The target was a bacterial protein containing an ArsR-type helix-turn-helix domain, and the sequence used may represent a single domain of it. The site was a mostly helical surface rich in aromatic side chains.

Target sequence: MKTPKQLERYFKGAANHHRIAILSLVERQNGATVEKIAAVLGANFKTISQHTKVLVQAGLLNKSYRGRQVHHSLSPYGQSFIRFMKTF

Starting nanobody: QVQLVESGGGVVQAGGSLRLSCAASGSSSFGIFSAWYRQAPGNVRRLVAAIFAPFGLTNYEDSVRGRFTISRDNAENTVSLQMNSLKPEDTAIYYCNVDRISLSNGGPRTSWGQGTQVTVSS

Here is the predicted structure of the unmutated complex.
């Protein structure tokens, strides 16, 4: 599979390489928090938080709450989008 | 479960055209991811074209790029593959593959068609 940066060139500006990397990580690590995603990707918390909010608004991620923590999983749309990305 | 029904296969001379269609039987909604795969004798099934409907994104195998066009018809709830400038190496069984939204907790449901033969003679 191509890298998130390489895949960004194939999408007509609909996606961003951080968002693609987030979706791929959540597929592997269901229930990831923003803190976990930021740590694994080596990105700052605020940047990841903003991208996860956009992905939730786009319907590709779902949120669930465990106390005050927010955990992310792929929605059915997000799972199908990952399948599409894997065709590259 | 919903069955996918492929149509439009057949025998055609090199340089000709065919249009494959894939429709869901019954009244279920059509998929968010749709693709065509093909399998020649003795080979593995390989992607030909894919579409992710929510963003209108498409991808094609290099050997068919510029000759084949995948499209989705929301009104007819079908996915189609227009195949132009056909070559003998395009000879294969073509399969429709679709992810559909599931009401269950299991994520999208993936369905395959039965396959339709395309034969391109020299």
């Amino acid at each position: 599979m191509k890298t998130p940066k390489q895949l960004e060139r194939y999408f007509k500006g609909a996606a961003n390489h951080h968002r693609i990397a987030i979706l791929s990580l959540v597929e592997r690590q269901n229930g990831a928090t923003v803190e976990k995603i930021a740590a694994v990707l080596g990105a700052n918390f605020k940047t990841i938080s903003q991208h996860t909010k956009v992905l939730v608004q786009a319907g590709l991620l779902n949120k669930s709450y465990r106390g005050r923590q927010v955990h992310h999983s792929l929605s059915p749309y997000g799972q199908s989008f990952i399948r599409f990305m894997k065709t590259f | 479960q919903v069955q996918l029904v492929e149509s439009g296969g057949g025998v055609v001379q090199a340089g000709g055209s065919l249009r494959l269609s894939c429709a869901a039987s019954g009244s279920s909604s059509f998929g968010i991811f749709s693709a065509w795969y093909r399998q020649a004798p003795g080979n593995v099934r390989r992607l030909v074209a894919a579409i992710f409907a929510p963003f209108g994104l498409t991808n094609y195998e290099d050997s068919v790029r510029g000759r084949f066009t995948i499209s989705r018809d929301n009104a007819e709830n079908t996915v189609s593959l227009q195949m132009n400038s056909l070559k003998p190496e395009d000879t294969a069984i073509y399969y429709c593959n679709v992810d559909r939204i599931s009401l269950s907790n299991g994520g999208p449901r993936t369905s395959w068609g039965q396959g339709t033969q395309v034969t391109v003679s020299s």

The target's Phe81 and Phe84 formed a hydrophobic patch facing the nanobody's CDR2 loop, with Tyr77, Ser80, Arg83 and Thr87 along the same target helix. Every statement about binding here came from prediction, with structures and outcomes alike computed rather than measured. Numbering is sequential along each chain and follows no antibody scheme. Each step modified the incumbent, the best design so far, and was compared with it. Throughout, substituted residues are the nanobody's and their contact partners are the target's.

## Step 1

Leucine was put in place of Phe33, which lay against the target's Arg83, Phe84 and Thr87, and glutamate in place of Asn97, which hydrogen-bonded to Arg83. The pair was predicted to destabilize the complex severely. No reliable pose emerged, suggesting that a possible salt bridge could not compensate for the lost ring.

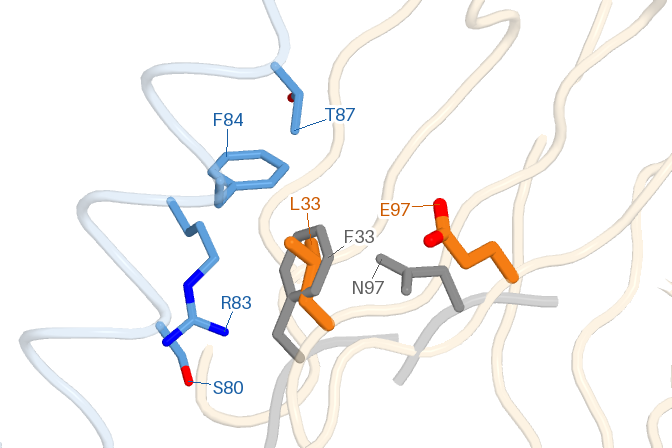
Leucine in place of Phe33 and glutamate in place of Asn97, with old side chains gray, new ones orange, and target Ser80, Arg83, Phe84 and Thr87 blue. Only one of the repeated predictions is pictured each time, with dashes for its possible hydrogen bonds; only those that persist from model to model count as bonds in the text.

## Step 2

Histidine went in place of Ile32, which touched Tyr77 and Ser80, and isoleucine in place of Pro108, which touched Pro76 and Gln79. Destabilization was predicted, and the binding geometry became uncertain. Histidine may have been too polar to sit against Tyr77.

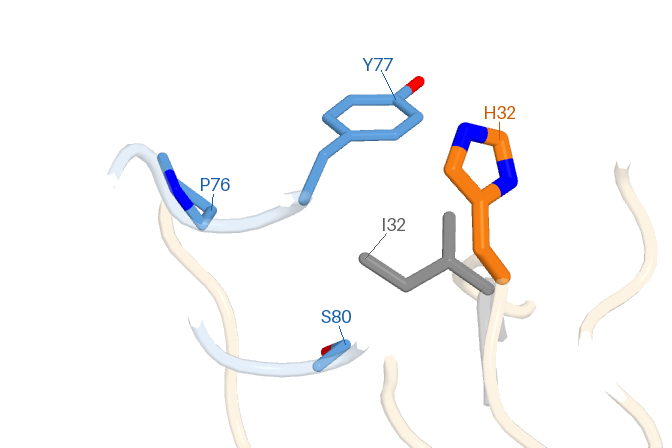
Histidine in place of Ile32, overlaid on the incumbent's pose near target Tyr77 and Ser80.

## Step 3

Serine was introduced in place of both Phe52, which met Ser80, Phe81 and Phe84, and Asp99, which hydrogen-bonded to Ser80 and formed a salt bridge with Arg83. This was predicted to destabilize the complex greatly, leaving no dependable pose. Serine probably replaced neither the aromatic bulk nor the charge.

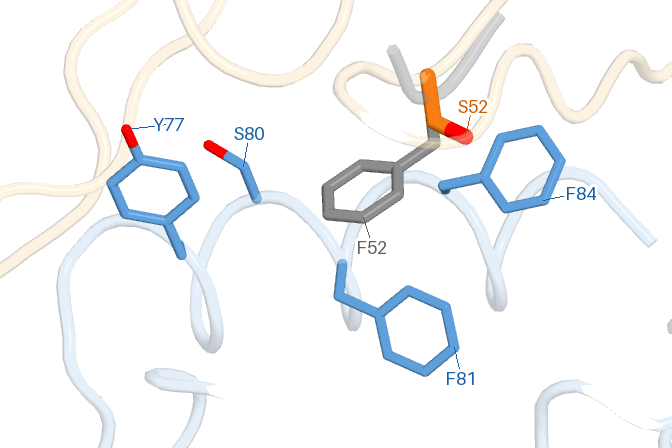
Serine in place of Phe52, overlaid on the incumbent's pose near target Ser80, Phe81 and Phe84.

## Step 4

This step put tyrosine in place of Ile101, which rested on Tyr77, and valine in place of Pro108, beside Pro76 and Gln79. Strong destabilization was predicted, and the nanobody could not be placed reliably. The tyrosine may have been too bulky.

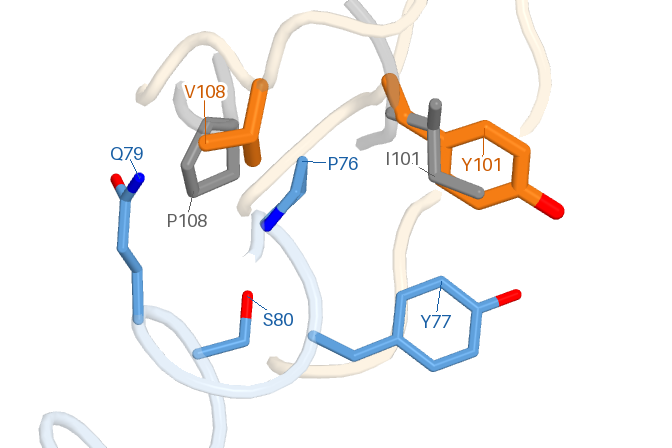
Tyrosine in place of Ile101 and valine in place of Pro108, near target Pro76, Tyr77 and Gln79.

## Step 5

Leucine went in place of Ile101, against Tyr77, again with valine in place of Pro108, against Pro76 and Gln79. The combination was predicted to stabilize the complex and became the incumbent. Leu101 reached both Pro76 and Tyr77, while Val108 kept proline's partners. Only position 101 differed from step 4, so leucine was favored over tyrosine, probably for its fit.

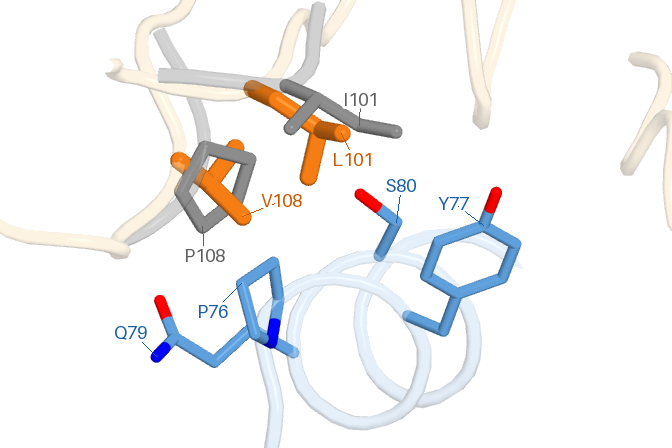
Leucine in place of Ile101 and valine in place of Pro108, near target Pro76, Tyr77 and Gln79.

## Step 6

Arginine was tried in place of Phe30, which had no consistent partner, and leucine in place of Ile32, which touched Tyr77 and Ser80. Stabilization was predicted, and both were kept. Arg30 grazed Tyr77, and Leu32 retained the old contacts. Elsewhere, the nanobody's Phe33 settled against Ser80 and gained a backbone hydrogen bond to it, while its Thr110 hydrogen-bonded to Arg83. The benefit may therefore have come from a reseating of the loops.

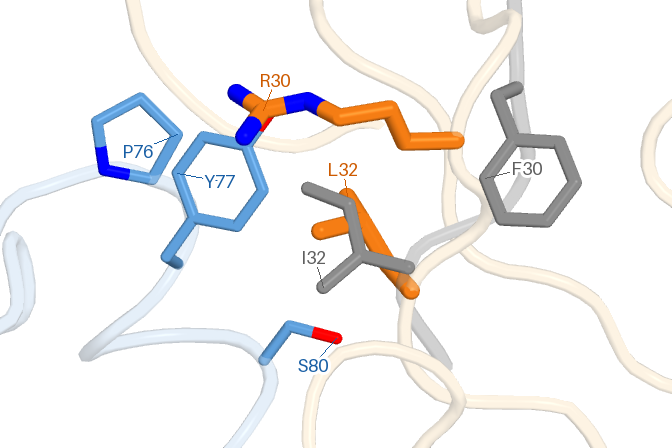
Arginine in place of Phe30 and leucine in place of Ile32, near target Tyr77 and Ser80.

## Step 7

Leucine in place of Phe33, which spanned Ser80, Arg83, Phe84 and Thr87, accompanied tryptophan in place of Phe52, which contacted Ser80, Phe81 and Phe84. Together they were predicted to destabilize the complex sharply, with no trustworthy pose. Shrinking one side chain while enlarging the other plausibly spoiled the fit around Phe84.

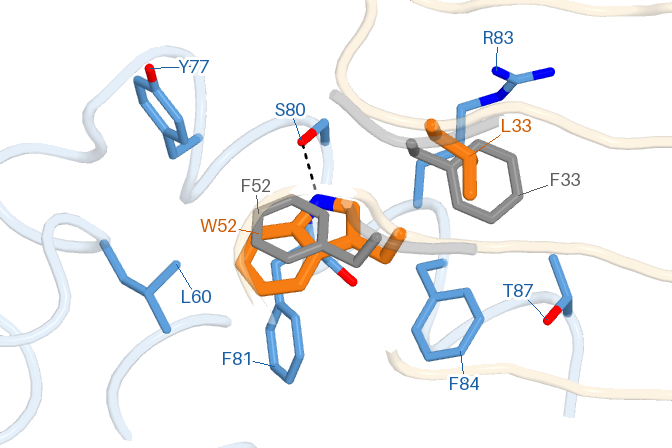
Leucine in place of Phe33 and tryptophan in place of Phe52, near target Phe81, Arg83 and Phe84.

## Step 8

Tyrosine went in place of Phe52, against Ser80, Phe81 and Phe84, and asparagine in place of Thr110, which hydrogen-bonded to Arg83. These substitutions were predicted to stabilize the complex and were carried forward. Tyr52 preserved the ring contacts and added a hydrogen bond to the backbone of Tyr77. Asn110 lay against Arg83, which lost its hydrogen bonds to nanobody positions 97 and 110. The new hydroxyl offered a plausible explanation, though its effect was not isolated.

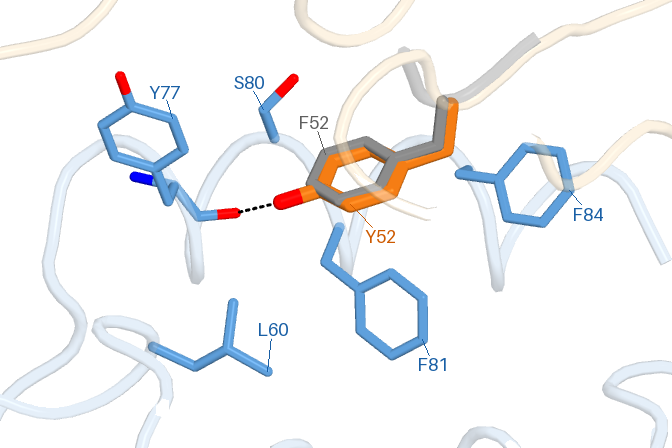
Tyrosine in place of Phe52, near target Tyr77, Ser80, Phe81 and Phe84.

## Step 9

Asparagine was put in place of Tyr52, which linked the aromatic patch to the Tyr77 backbone, and tyrosine in place of Leu57, which by now touched Phe11, Ala14, Phe81 and Phe84. The prediction was severe destabilization, without a dependable pose. A cavity at 52 or crowding at 57 could have been responsible.

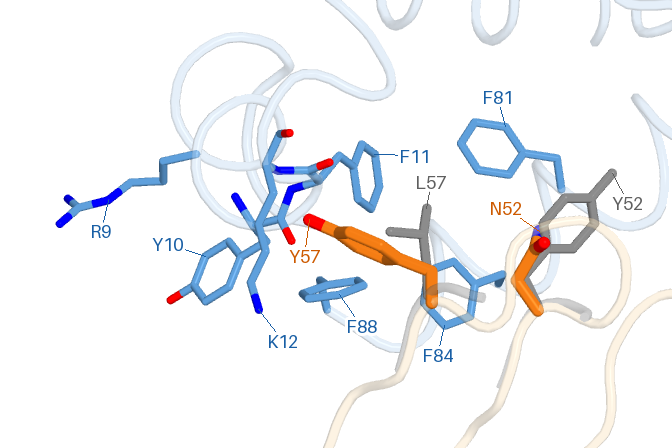
Asparagine in place of Tyr52 and tyrosine in place of Leu57, overlaid on the incumbent's pose near target Phe11, Phe81 and Phe84.

## Step 10

Glycine in place of Leu32, a neighbor of Tyr77 and Ser80, was combined with leucine in place of Phe55, which covered Leu60 and Phe81. This was predicted to destabilize the complex. Gly32 made a backbone hydrogen bond to Ser80, while Leu55 only brushed Ala14 and Phe81. That bond apparently did not repay the lost hydrophobic contact.

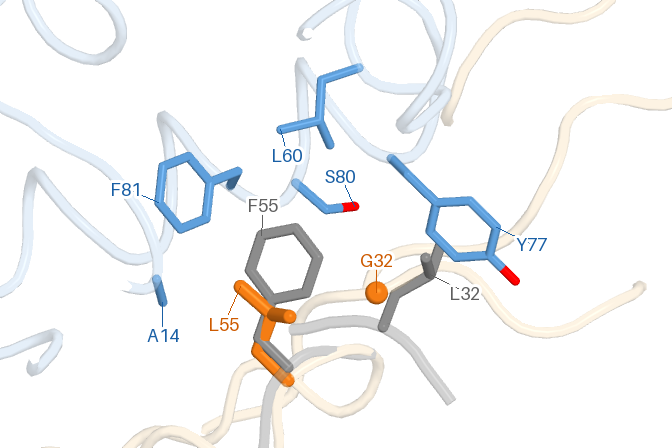
Glycine in place of Leu32 and leucine in place of Phe55, near target Leu60, Tyr77, Ser80 and Phe81.

## Step 11

Lysine went in place of Pro54, which rested on Tyr77, and serine in place of Gly107, which skimmed Pro76. Marked destabilization was predicted, and the pose was unresolved. Replacing proline or glycine may have altered the shape of a loop.

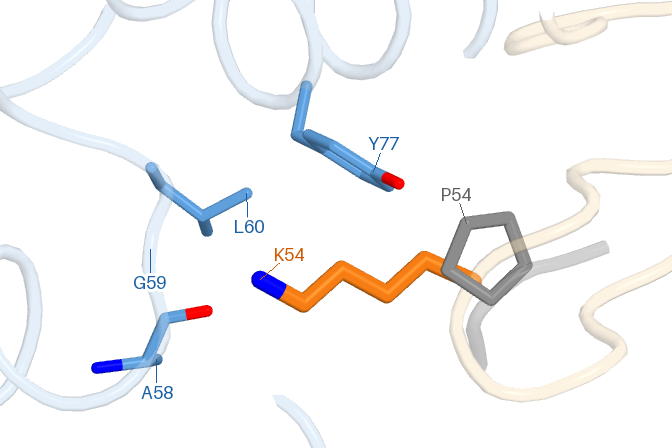
Lysine in place of Pro54, overlaid on the incumbent's pose near target Leu60 and Tyr77.

## Step 12

Isoleucine returned in place of Leu32, beside Tyr77 and Ser80, with asparagine in place of Phe55, against Leu60 and Phe81. The pair was predicted to destabilize the complex greatly, and no reliable pose remained. Since earlier incumbents had accommodated Ile32, a polar amide facing the hydrophobic patch was the likelier cause.

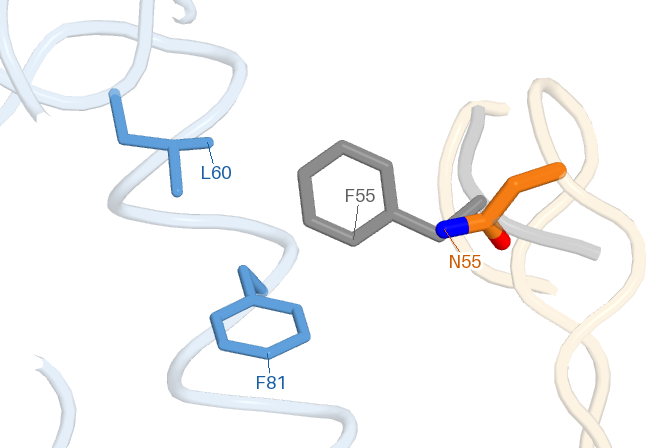
Asparagine in place of Phe55, overlaid on the incumbent's pose near target Leu60 and Phe81.

## Step 13

Methionine was tried in place of Arg30, which grazed Tyr77, and serine in place of Asn110, which leaned on Arg83. A large destabilization was predicted. Met30 found no steady partner, while the nanobody's Ser110 and Asn97 both hydrogen-bonded to Arg83. Target Ser80 lost its backbone bond with nanobody Phe33 and its packing with Asp99. These modest shifts did not readily explain so large an effect.

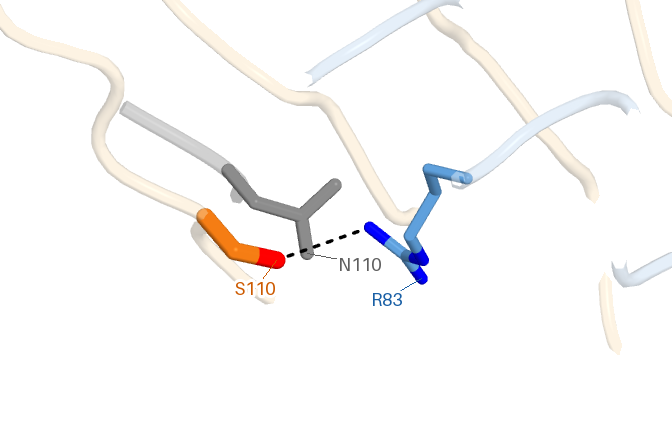
Serine in place of Asn110, near target Arg83.

## Step 14

Methionine went in place of Leu57, among Phe11, Ala14, Phe81 and Phe84, and arginine in place of Leu101, against Pro76. They were predicted to destabilize the complex strongly. Arg101 still reached Pro76, but Met57 kept only Phe84. The nanobody's Phe55 also left Leu60, and its Phe33 lost the hydrogen bond to Ser80. Branched leucine probably filled the space at 57 better than flexible methionine.

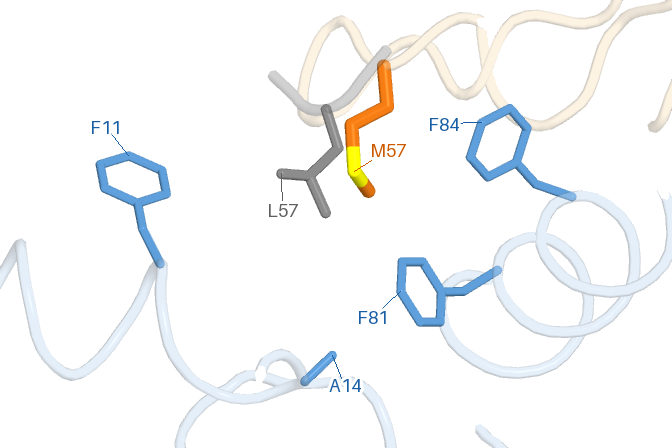
Methionine in place of Leu57, near target Phe11, Ala14, Phe81 and Phe84.

## Step 15

Threonine in place of Tyr52, on the aromatic patch, came with leucine in place of Asn59, which touched Phe84 and Phe88 and hydrogen-bonded to the side chain and backbone of Thr87. Severe destabilization was predicted, with no credible pose. Threonine presumably covered too little surface, and leucine's side chain could not form hydrogen bonds.

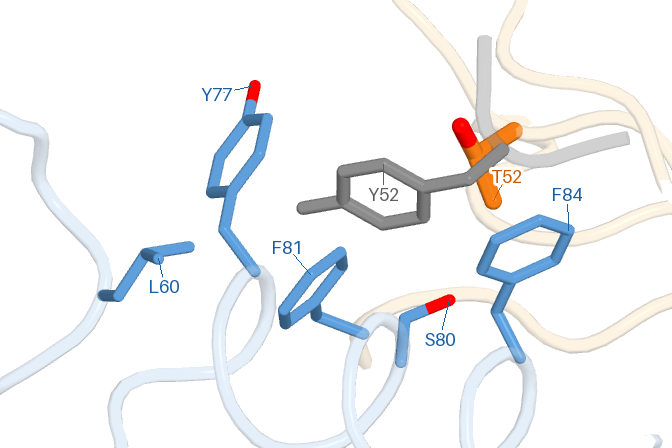
Threonine in place of Tyr52, overlaid on the incumbent's pose near target Tyr77, Phe81 and Phe84.

## Step 16

Proline was put in place of Ile51, which lightly contacted Phe84, and glutamine in place of Tyr52, against Ser80, Phe81 and Phe84. The complex was predicted to be greatly destabilized, and its arrangement was uncertain. Proline may have distorted the strand, compounding the loss of the ring.

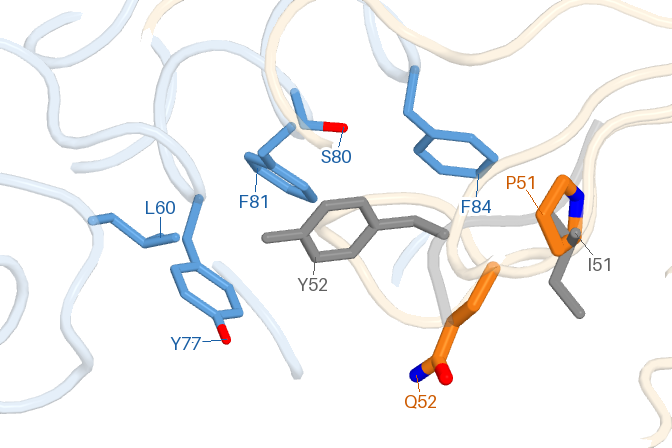
Proline in place of Ile51 and glutamine in place of Tyr52, overlaid on the incumbent's pose near target Phe81 and Phe84.

## Step 17

Arginine in place of Leu32 and aspartate in place of Tyr52 changed two residues that contacted Tyr77 and Ser80. This was predicted to destabilize the complex heavily, and no convincing pose was found. Burying charges against a largely nonpolar surface was probably costly.

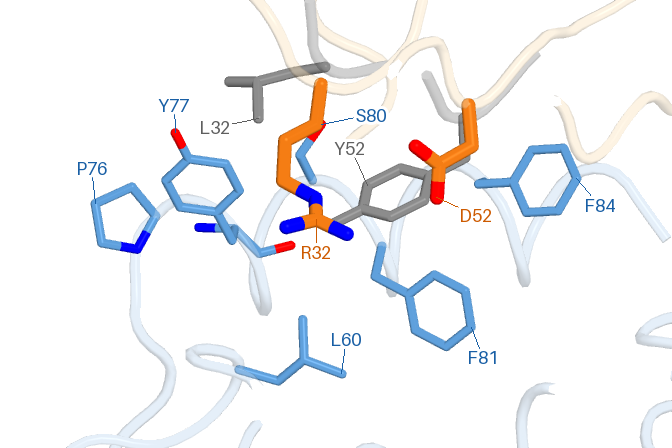
Arginine in place of Leu32 and aspartate in place of Tyr52, overlaid on the incumbent's pose near target Tyr77, Ser80 and Phe81.

## Step 18

Isoleucine went in place of Ala50, against Phe84 and Thr87, and phenylalanine in place of Asn59, the hydrogen-bond partner of Thr87. Strong destabilization was predicted, without a reliable placement. The larger side chains may have crowded Phe84 while leaving Thr87 unpaired.

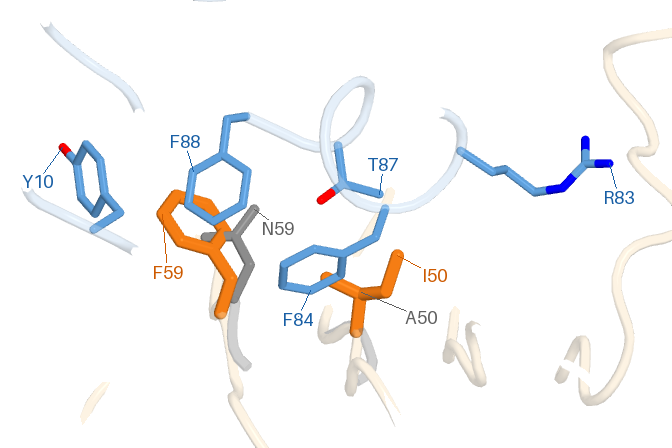
Isoleucine in place of Ala50 and phenylalanine in place of Asn59, overlaid on the incumbent's pose near target Phe84, Thr87 and Phe88.

## Step 19

Asparagine was tried in place of Pro54, on Tyr77, and phenylalanine in place of Asn97, now in marginal contact with Arg83. The substitutions were predicted to destabilize the complex severely, leaving the pose in doubt. A looser CDR2 or excess bulk beside Arg83 could have contributed.

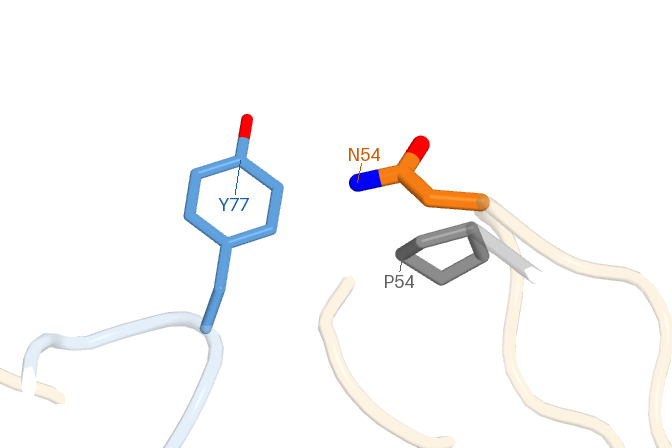
Asparagine in place of Pro54, overlaid on the incumbent's pose near target Tyr77.

## What the predictions favored

The best design was the incumbent from step 8, whose complex was predicted to be far more stable than the starting one. It carried the substituted residues Arg30, Leu32, Tyr52, Leu101, Val108 and Asn110.

Final nanobody: QVQLVESGGGVVQAGGSLRLSCAASGSSSRGLFSAWYRQAPGNVRRLVAAIYAPFGLTNYEDSVRGRFTISRDNAENTVSLQMNSLKPEDTAIYYCNVDRLSLSNGGVRNSWGQGTQVTVSS

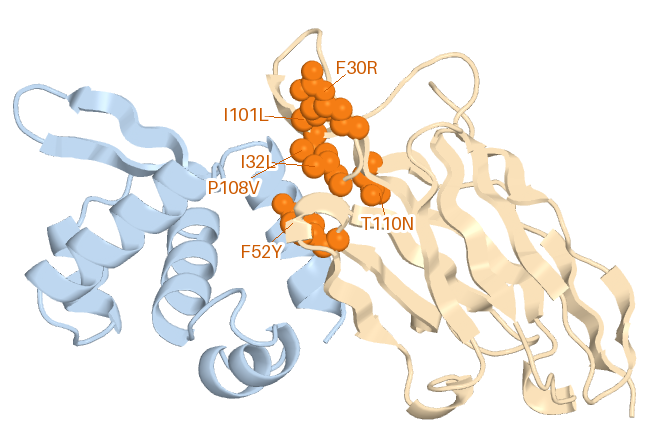
The final complex, with the target pale blue, the nanobody pale orange and side chains differing from the start as orange spheres.

The predictions favored a closely fitted hydrophobic cover over the target's Phe81 and Phe84, supplied by aromatic rings at nanobody positions 33, 52 and 55, leucine at 57 and a small alanine at 50. Tyrosine suited position 52, where it also hydrogen-bonded to the target backbone. The nanobody's nonpolar Leu32, Pro54, Leu101 and Val108 enclosed the target's Pro76 and Tyr77. Polar anchors completed the modelled interface, with nanobody Asn59 engaging target Thr87, and nanobody Asp99 engaging target Ser80 and Arg83.

The predictions disfavored designs with small or polar non-aromatic replacements for the central rings, added bulk at 50, 57 or 101, or loss of Pro54 or the polar anchors. Extra hydrogen bonds to the target's Arg83 did not guarantee a predicted gain. Because substitutions came in pairs, most preferences at individual positions remained inferences.